A 66-residue minibinder against an M50 family metallopeptidase from Saccharopolyspora

Target, M50 family metallopeptidase (possibly one domain of the full protein): MSHYDPSNTDLDPDLLRIAAHEAGHAIVGVLNGGEVHEIKIYPASEGYAGVTRIKFADELLNELLIGLCAGHEAETLWSMRHLGYSRSKAFRSTKDGCHTDMALVRKYRRRDDNALTETAARGRAHSLLIQHWPRVERLTDRLACARRLTTAGV
Starting binder: DIYLFLVPFRLNGKLKYVALSFEDEANYEELDRKLDESGTAEELIEVILEYYKENPDKLSISFFDD

Modelled complex:
Amino acid sequence: MSHYDPSNTDLDPDLLRIAAHEAGHAIVGVLNGGEVHEIKIYPASEGYAGVTRIKFADELLNELLIGLCAGHEAETLWSMRHLGYSRSKAFRSTKDGCHTDMALVRKYRRRDDNALTETAARGRAHSLLIQHWPRVERLTDRLACARRLTTAGV
Amino acid sequence: DIYLFLVPFRLNGKLKYVALSFEDEANYEELDRKLDESGTAEELIEVILEYYKENPDKLSISFFDD
């Protein structure tokens, strides 16, 4: 089987960044007890969209918060490792991609006075991504190629 | 239960974003079926926005337009 290295392939970096974002949500979600139902990539005339569908039981509030942070954290880490960006540059280049996830973090944090802070949830997501990075990378590559994966593929 | 649709996208080099949450499984599955009819990112976004326009009380939505 040929060795695959997405940093040296024909695949569009924008496709891979979106796939990494979704893979981060999916892997961290599963590790935290979420049910990932589907991840998809949609083509566009000059771009891509991704969709991650995740269910969390109401008791898993902190886990949901961590999963919401994981998309941007995964995209940042992917950009550092595959595009050679500093963390500062990677974070800035992807920061607009987290506004809506973080709005949901703020919404759901209000349900429980003991919920994780945004900083703590991000730190937990980052740690899980580092610990499980090969799995995140493999899912990124599979999603970029297959364009759709369901629960079994995660 | 909380059901999430997390939708990052890049169009023309710009990052745009939608995040949705549902607390009713039937409404969550209804949107998913409509999204399965979309073939492109542009159609996907139109479906999401039209769904929200028609059903603003069925979901929480956050969107960002660069």

The binder lays its first strand (residues 2 to 11) along the target strand running from Tyr48 to Phe56, pairing backbone to backbone. Around that edge the target offers different surfaces. Leu64, Leu68 and Phe56 form a greasy patch facing binder Leu4. Ile18, His21, Glu22 and Glu75 surround binder position 8; His21, Glu22 and His25 belong to the HExxH zinc-binding motif typical of this family. The stretch from Asp96 to Asp101 is polar and faces the binder's second strand, while Lys55, Lys107 and Arg111 add positive charge. Everything here is computed, not measured: both the structures and the rankings come from a model's own judgement of the interface.

The first design carries two swaps in strand 1, leucine 4 to glutamine and proline 8 to arginine. In the starting binder, Leu4 packs against the target's Phe56, Leu64 and Leu68, and Pro8 sits against Ile18, His21, Glu22 and Gly50. Predicted binding is much weaker, and the starting binder remains the reference. Arg8 does gain a salt bridge to Glu22 and a hydrogen bond to His21, but Gln4 keeps only Leu68 from the greasy patch. A polar side chain there is a likely cost, though the pair cannot be separated.

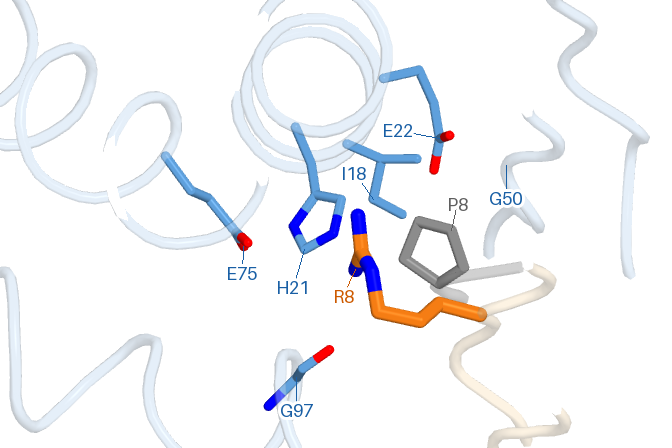
Proline 8 to arginine, with the old side chain gray, the new one orange and target residues including His21, Glu22 and Gly50 blue. Only one of the repeated predictions is pictured each time, with dashes for its possible hydrogen bonds; the text counts only contacts that most of the models share.

The next design combines arginine 10 to lysine, valine 18 to isoleucine and leucine 44 to arginine. Arg10 forms a salt bridge with the target's Glu75 and its backbone pairs with Tyr48; Val18 hardly meets the target; Leu44, on helix 2, packs on Tyr42. The combination is predicted to be very harmful, so the reference stands. Lys10 turns to Asp14 instead, giving up Glu75 and the Tyr48 pairing. Arg44 still rests on Tyr42 but now lies near the target's Lys40, and that like charge may contribute.

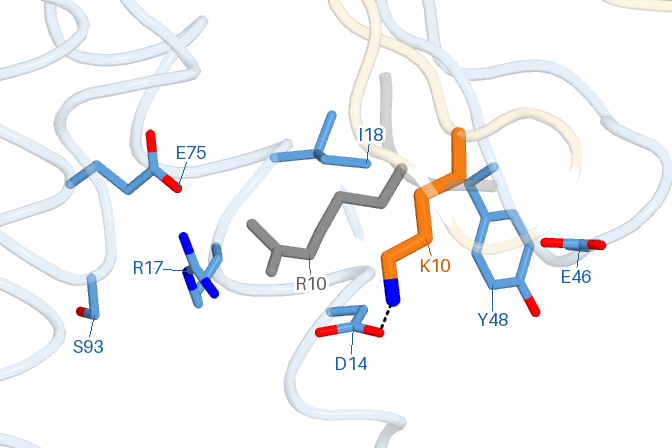
Arginine 10 to lysine, shown with target residues including Asp14, Arg17, Tyr48 and Glu75.

Position 8 changes again in a design pairing proline 8 to tyrosine with alanine 19 to threonine. Pro8 has the contacts described above, and Ala19, on strand 2, packs against the target's Thr100 and Leu104. This one is a better predicted binder and becomes the new reference. Tyr8 keeps Ile18, His21 and the backbone pairing with Gly50, and adds packing and a hydrogen bond to Glu75. Thr19 keeps its packing and gains hydrogen bonds to Thr100 and Asp101. Probably the added hydroxyls suit these polar neighbors, but either swap could be carrying the gain.

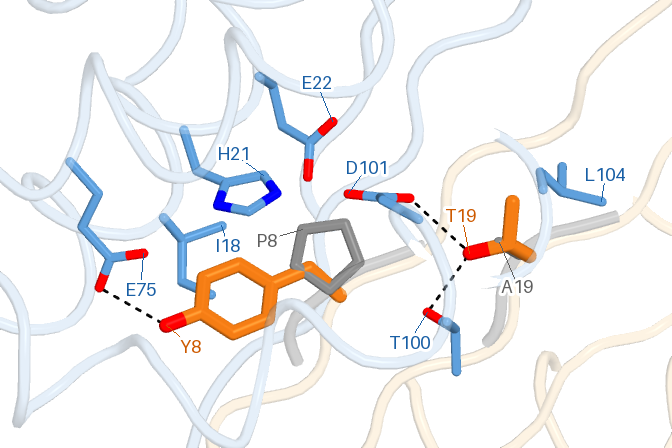
Proline 8 to tyrosine and alanine 19 to threonine, with target residues including His21, Glu75, Thr100 and Asp101.

Now tyrosine 8 goes to tryptophan, alongside leucine 11 to methionine. Tyr8 holds Glu75 and packs on Ile18 and His21; Leu11, at the end of strand 1, packs on the target's Gly47. The new design ranks far lower, and the reference does not move. Trp8 retains Ile18 and the Gly50 pairing and finds a hydrogen bond to Glu22, but loses His21 and Glu75. Met11 has only a faint contact with Glu46, and neighboring Arg10 loses its backbone pairing with Tyr48. The bulkier ring may simply fit less well, though Met11 clouds the reading.

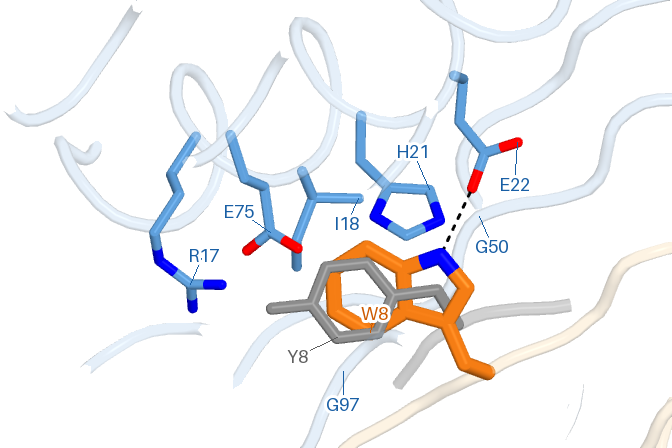
Tyrosine 8 to tryptophan, with target residues including Ile18, Glu22, Gly50 and Glu75.

Attention shifts to strand 2 and helix 2: tyrosine 17 to asparagine, with alanine 41 to glycine. Tyr17 packs on the target's Gly97 and Thr100. Ala41 pairs through its backbone with Pro43 and packs on Ala44. Predicted binding is improved, and this design is carried forward as the reference. The Asn17 side chain hydrogen-bonds to the backbone of Gly97, His99 and Thr100 and to the Thr100 and Asp101 side chains. Gly41 keeps the Pro43 pairing but drops Ala44. A small amide plausibly suits this polar stretch better than a large ring, although glycine 41 came along with it.

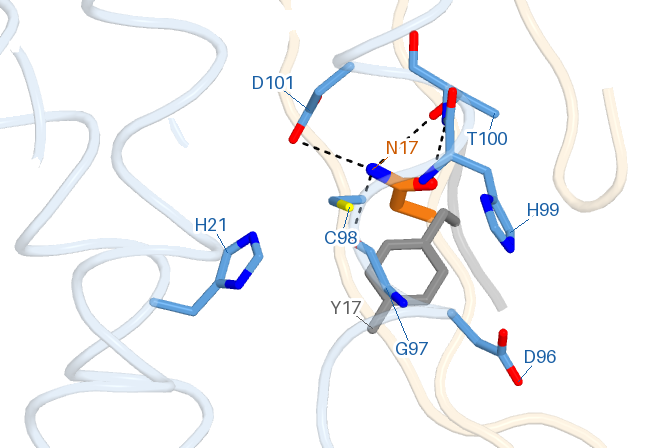
Tyrosine 17 to asparagine, with target residues including Gly97, His99, Thr100 and Asp101.

Three swaps follow together: leucine 6 to methionine, leucine 15 to tyrosine and glutamate 23 to phenylalanine. Leu6 packs on the target's His25 and pairs with Thr52, Leu15 has only glancing contacts, and Glu23 makes a salt bridge with Arg111. This is a poorer predicted binder, so the reference is kept. Met6 reaches further, over Thr52 and Ile54, and Tyr15 gains a hydrogen bond to Asp14 and packing on Arg17 and Ile18. Phe23 packs on Tyr108 and Arg111 but cannot replace the salt bridge, a possible reason for the drop.

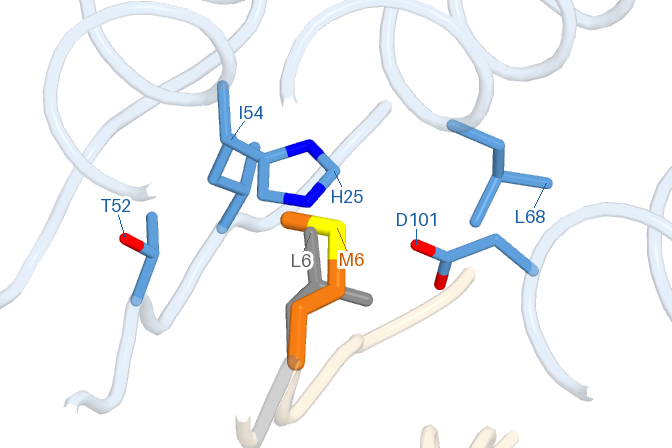
Leucine 6 to methionine, with target residues including His25, Thr52, Ile54 and Leu68.

Asparagine is then placed at two strand 1 positions, leucine 4 to asparagine and leucine 11 to asparagine. Leu4 packs on the target's Phe56 and Leu64 and pairs with Ile54; Leu11 only brushes Glu46. Predicted binding is sharply reduced, and the reference stays in place. The model does not settle on a trustworthy placement for this binder, so there are no new contacts to interpret. The likeliest suspect is Asn4, a polar group facing a greasy patch, but that remains a guess.

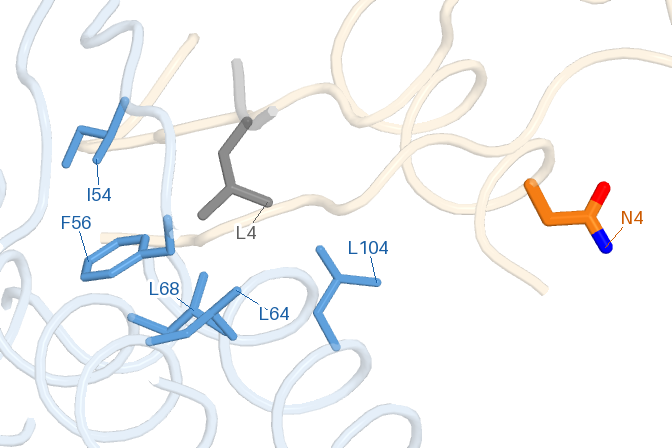
Leucine 4 to asparagine, the variant laid onto the earlier design's pose, with target residues including Ile54, Phe56, Leu64 and Leu68.

At the turn between the first two strands, a design brings leucine 11 to serine and asparagine 12 to glycine. Leu11 still has little more than that touch on the target's Glu46, and the backbone of Asn12 hydrogen-bonds to the same residue. The pair is predicted to be helpful, and it becomes the reference. The Ser11 side chain hydrogen-bonds to Ser45 and to the backbone of Glu46, while Gly12 pairs backbone to backbone with Glu46. A small polar side chain probably suits this polar loop better than leucine; glycine's share is not isolated.

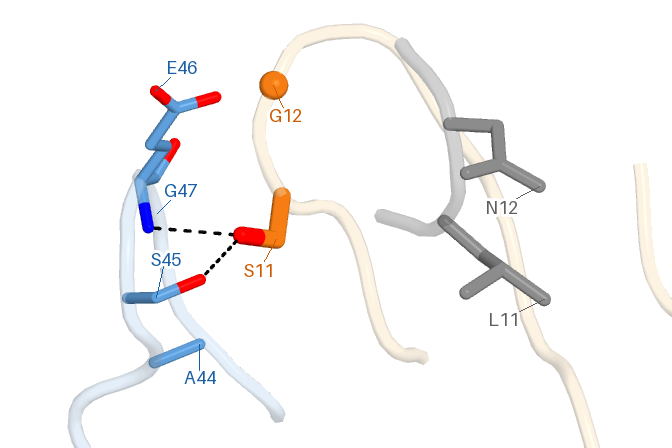
Leucine 11 to serine and asparagine 12 to glycine, the old binder laid onto the new pose, with target residues Ala44, Ser45, Glu46 and Gly47.

Another triple takes phenylalanine 5 to leucine, threonine 19 to tyrosine and glutamate 23 to aspartate. Phe5 packs on the target's Val51 and Arg53, Thr19 is hydrogen-bonded to Thr100 and Asp101, and Glu23 bridges to Arg111. The result ranks far lower than the reference, which is retained. Leu5 keeps Arg53 but not Val51, and Asp23 preserves its salt bridge. Tyr19 packs on Thr100, Ala103 and Leu104 with none of threonine's hydrogen bonds, perhaps because it is too large for the spot. The swaps were not tested apart.

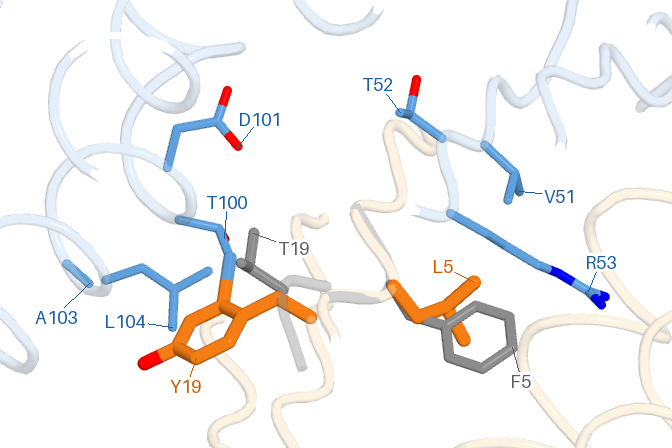
Threonine 19 to tyrosine and phenylalanine 5 to leucine, with target residues including Val51, Arg53, Thr100 and Asp101.

Arginine 10 to isoleucine comes next, with phenylalanine 63 to isoleucine on strand 3. Arg10 now lies close to the target's Arg17 and has lost its earlier bridge to Glu75, though its backbone still pairs with Tyr48; Phe63 barely meets Thr100. Predicted binding is much weaker, leaving the reference as it was. Yet Ile10 keeps the pairing and gains Ile18, and Ile63 looks no different from Phe63 at the interface. Ser11 does lose its hold on Glu46, but the contacts do not clearly account for so large a fall.

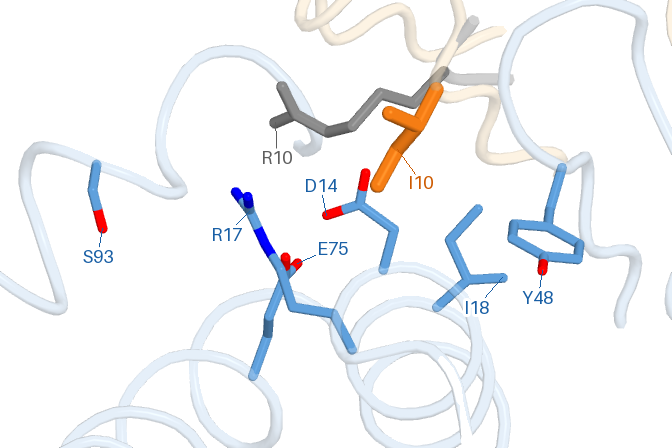
Arginine 10 to isoleucine, with target residues including Arg17, Ile18, Tyr48 and Glu75.

The same position appears in arginine 10 to leucine, joined by isoleucine 2 to alanine. Ile2 pairs with the target's Phe56 and packs on Leu64 and Tyr108, and Arg10 is as before. Predicted binding is essentially unchanged, so the reference is not replaced. Ala2 keeps the pairing and Tyr108 but gives up Leu64, while Leu10 packs on Ile18 and keeps Tyr48. Shortening one side chain may be offset by the greasy contact gained at the other.

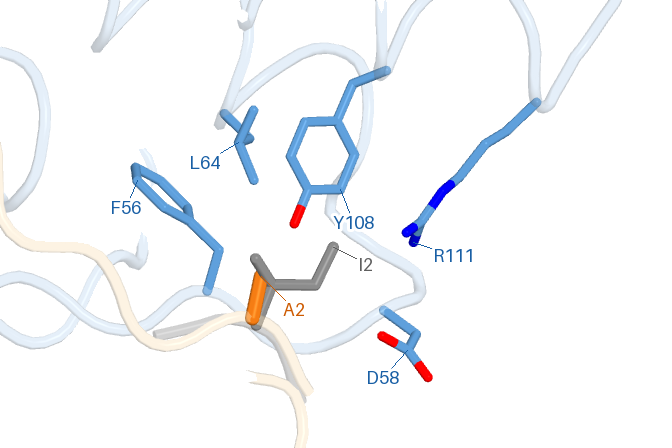
Isoleucine 2 to alanine, with target residues including Phe56, Leu64 and Tyr108.

Charge is tried at two sites with leucine 4 to glutamate and glutamate 23 to lysine. Leu4 packs on the target's Ile54, Phe56, Leu64 and Leu68; Glu23 still bridges to Arg111. The design is predicted to be very harmful to binding, and the reference holds. Glu4 keeps its strand pairing and Leu64 and finds a hydrogen bond to Tyr108, but leaves the rest of the patch. Lys23 has no lasting contact. A charged group among greasy residues is a likely penalty, with the lost salt bridge as a second candidate.

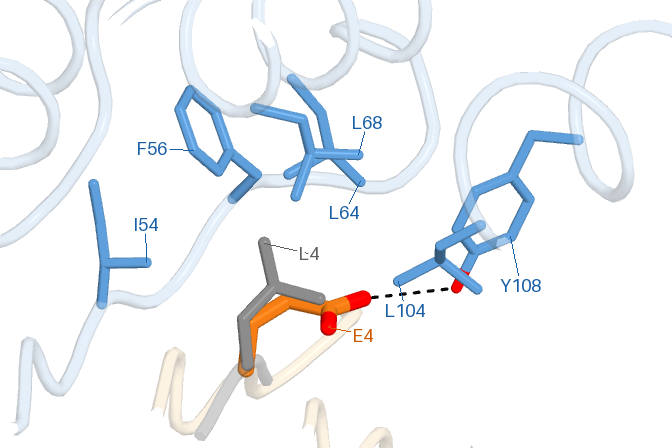
Leucine 4 to glutamate, with target residues including Phe56, Leu64, Leu68 and Tyr108.

Two edge positions change in aspartate 1 to histidine and serine 21 to glycine. Asp1 makes a salt bridge with the target's Lys55 and a backbone hydrogen bond to Asp58; Ser21 hydrogen-bonds to Tyr108. The pair looks harmless, with no real change in rank, and the reference continues. His1 keeps Asp58 and packs on Lys55 and Ala57 without the bridge, and Gly21 is left with faint contacts. These polar contacts may contribute little at the margin of the interface.

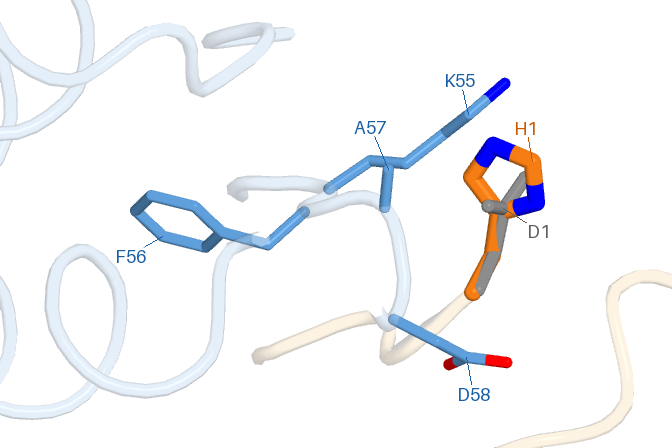
Aspartate 1 to histidine, with target residues Lys55, Phe56, Ala57 and Asp58.

A further triple consists of leucine 15 to threonine, leucine 44 to valine and phenylalanine 64 to tyrosine. Each old side chain packs lightly on the target: Leu15 on Asp96, Leu44 on Tyr42 and Phe64 on His99. This design ranks higher and takes over as the reference. All three new residues keep the same partners, so their own contacts do not explain the gain. Elsewhere Tyr8 picks up a hydrogen bond to Arg17, and Arg10 packs on Arg17 and Ile18. Threonine and tyrosine may be more at ease near polar surroundings, but no single swap can be credited.

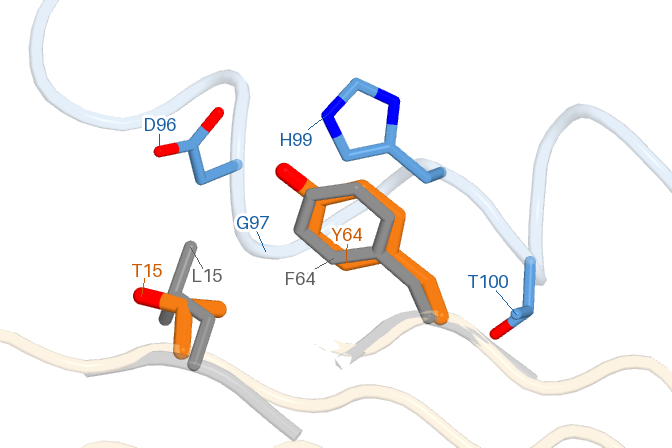
Phenylalanine 64 to tyrosine and leucine 15 to threonine, with target residues Asp96, Gly97, His99 and Thr100.

Back on strand 1, tyrosine 3 becomes arginine and leucine 6 becomes isoleucine. Tyr3 packs on the target's Lys55, and Leu6 packs on His25, Thr52 and Leu68. Predicted binding is reduced, and the reference is unaltered. Arg3 still lies on Lys55, now with like charges close together, a plausible cost. Ile6 keeps His25 and the Thr52 pairing but loses its packing on Thr52 and Leu68, so either swap could be responsible.

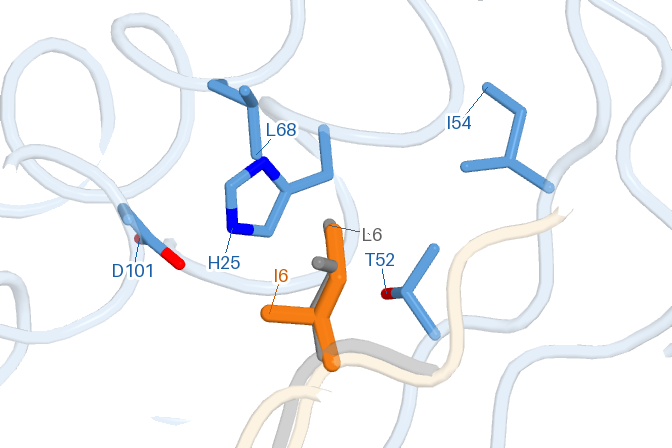
Leucine 6 to isoleucine, with target residues including His25, Thr52 and Leu68.

Finally, phenylalanine 9 to leucine is combined with asparagine 17 to serine. Phe9 packs on the target's Ala44 and Ala49; Asn17 hydrogen-bonds to the backbone of Asp96, His99 and Thr100. Predicted binding stays level, and the reference is kept. Leu9 makes the same contacts as Phe9. Ser17 holds Thr100 but lets go of the backbone partners, and being small and polar may be enough to offset that here.

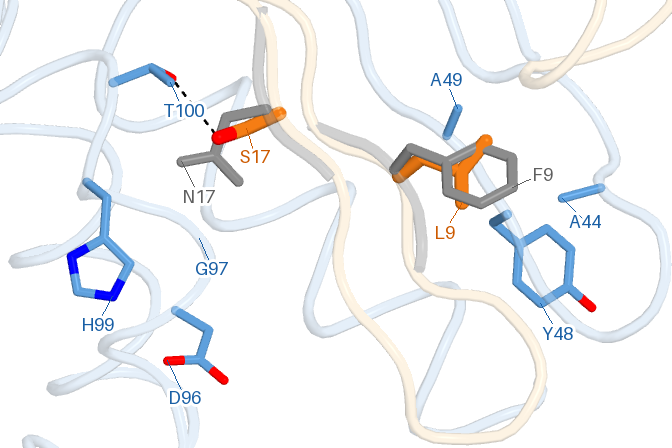
Asparagine 17 to serine and phenylalanine 9 to leucine, with target residues including Ala44, Ala49, His99 and Thr100.

The best design overall is therefore the one that introduced Thr15, Val44 and Tyr64 on top of Tyr8, Ser11, Gly12, Asn17, Thr19 and Gly41. It is predicted to bind far more strongly than the starting binder.

Best design: DIYLFLVYFRSGGKTKNVTLSFEDEANYEELDRKLDESGTGEEVIEVILEYYKENPDKLSISFYDD

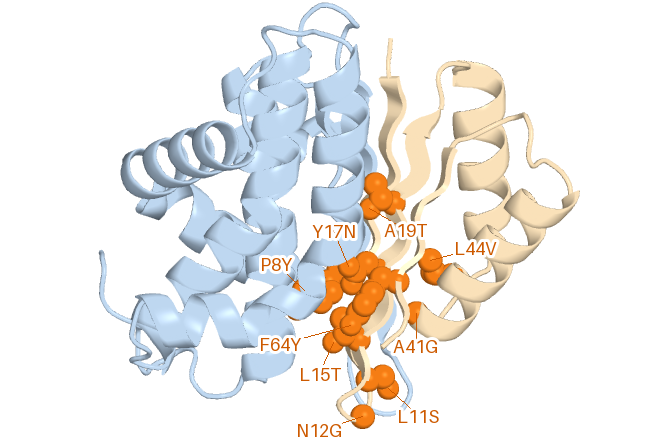
The whole final complex, target pale blue and binder pale orange, with the side chains that differ from the start as orange spheres.

What the predictions favor is a first strand paired along the target's Tyr48 to Phe56 edge, with a greasy residue at binder position 4 against Phe56, Leu64 and Leu68. Glutamine, asparagine and glutamate there all appear in much weaker designs, each alongside another swap. Leucine is also the safer choice at position 6, since methionine and isoleucine came only in weaker combinations. Position 8 favors tyrosine, which can both pack on Ile18 and His21 and hydrogen-bond to Glu75; arginine and tryptophan fared badly in company.

Facing the polar stretch from Asp96 to Asp101, small polar side chains look best: asparagine or serine at 17 and threonine, not tyrosine, at 19. Serine at 11 followed by glycine at 12 suits the loop at Ser45 and Glu46. An acid at 23 can bridge to Arg111, and swaps to phenylalanine or lysine lost that bridge in weaker designs. Positive charge is best avoided near Lys55 and Lys40, at positions 3 and 44, though neither case was isolated. Positions 1, 2, 9 and 21 tolerate change in the pairings tried. Position 10 remains open: lysine and isoleucine came in much weaker designs, while leucine made no difference.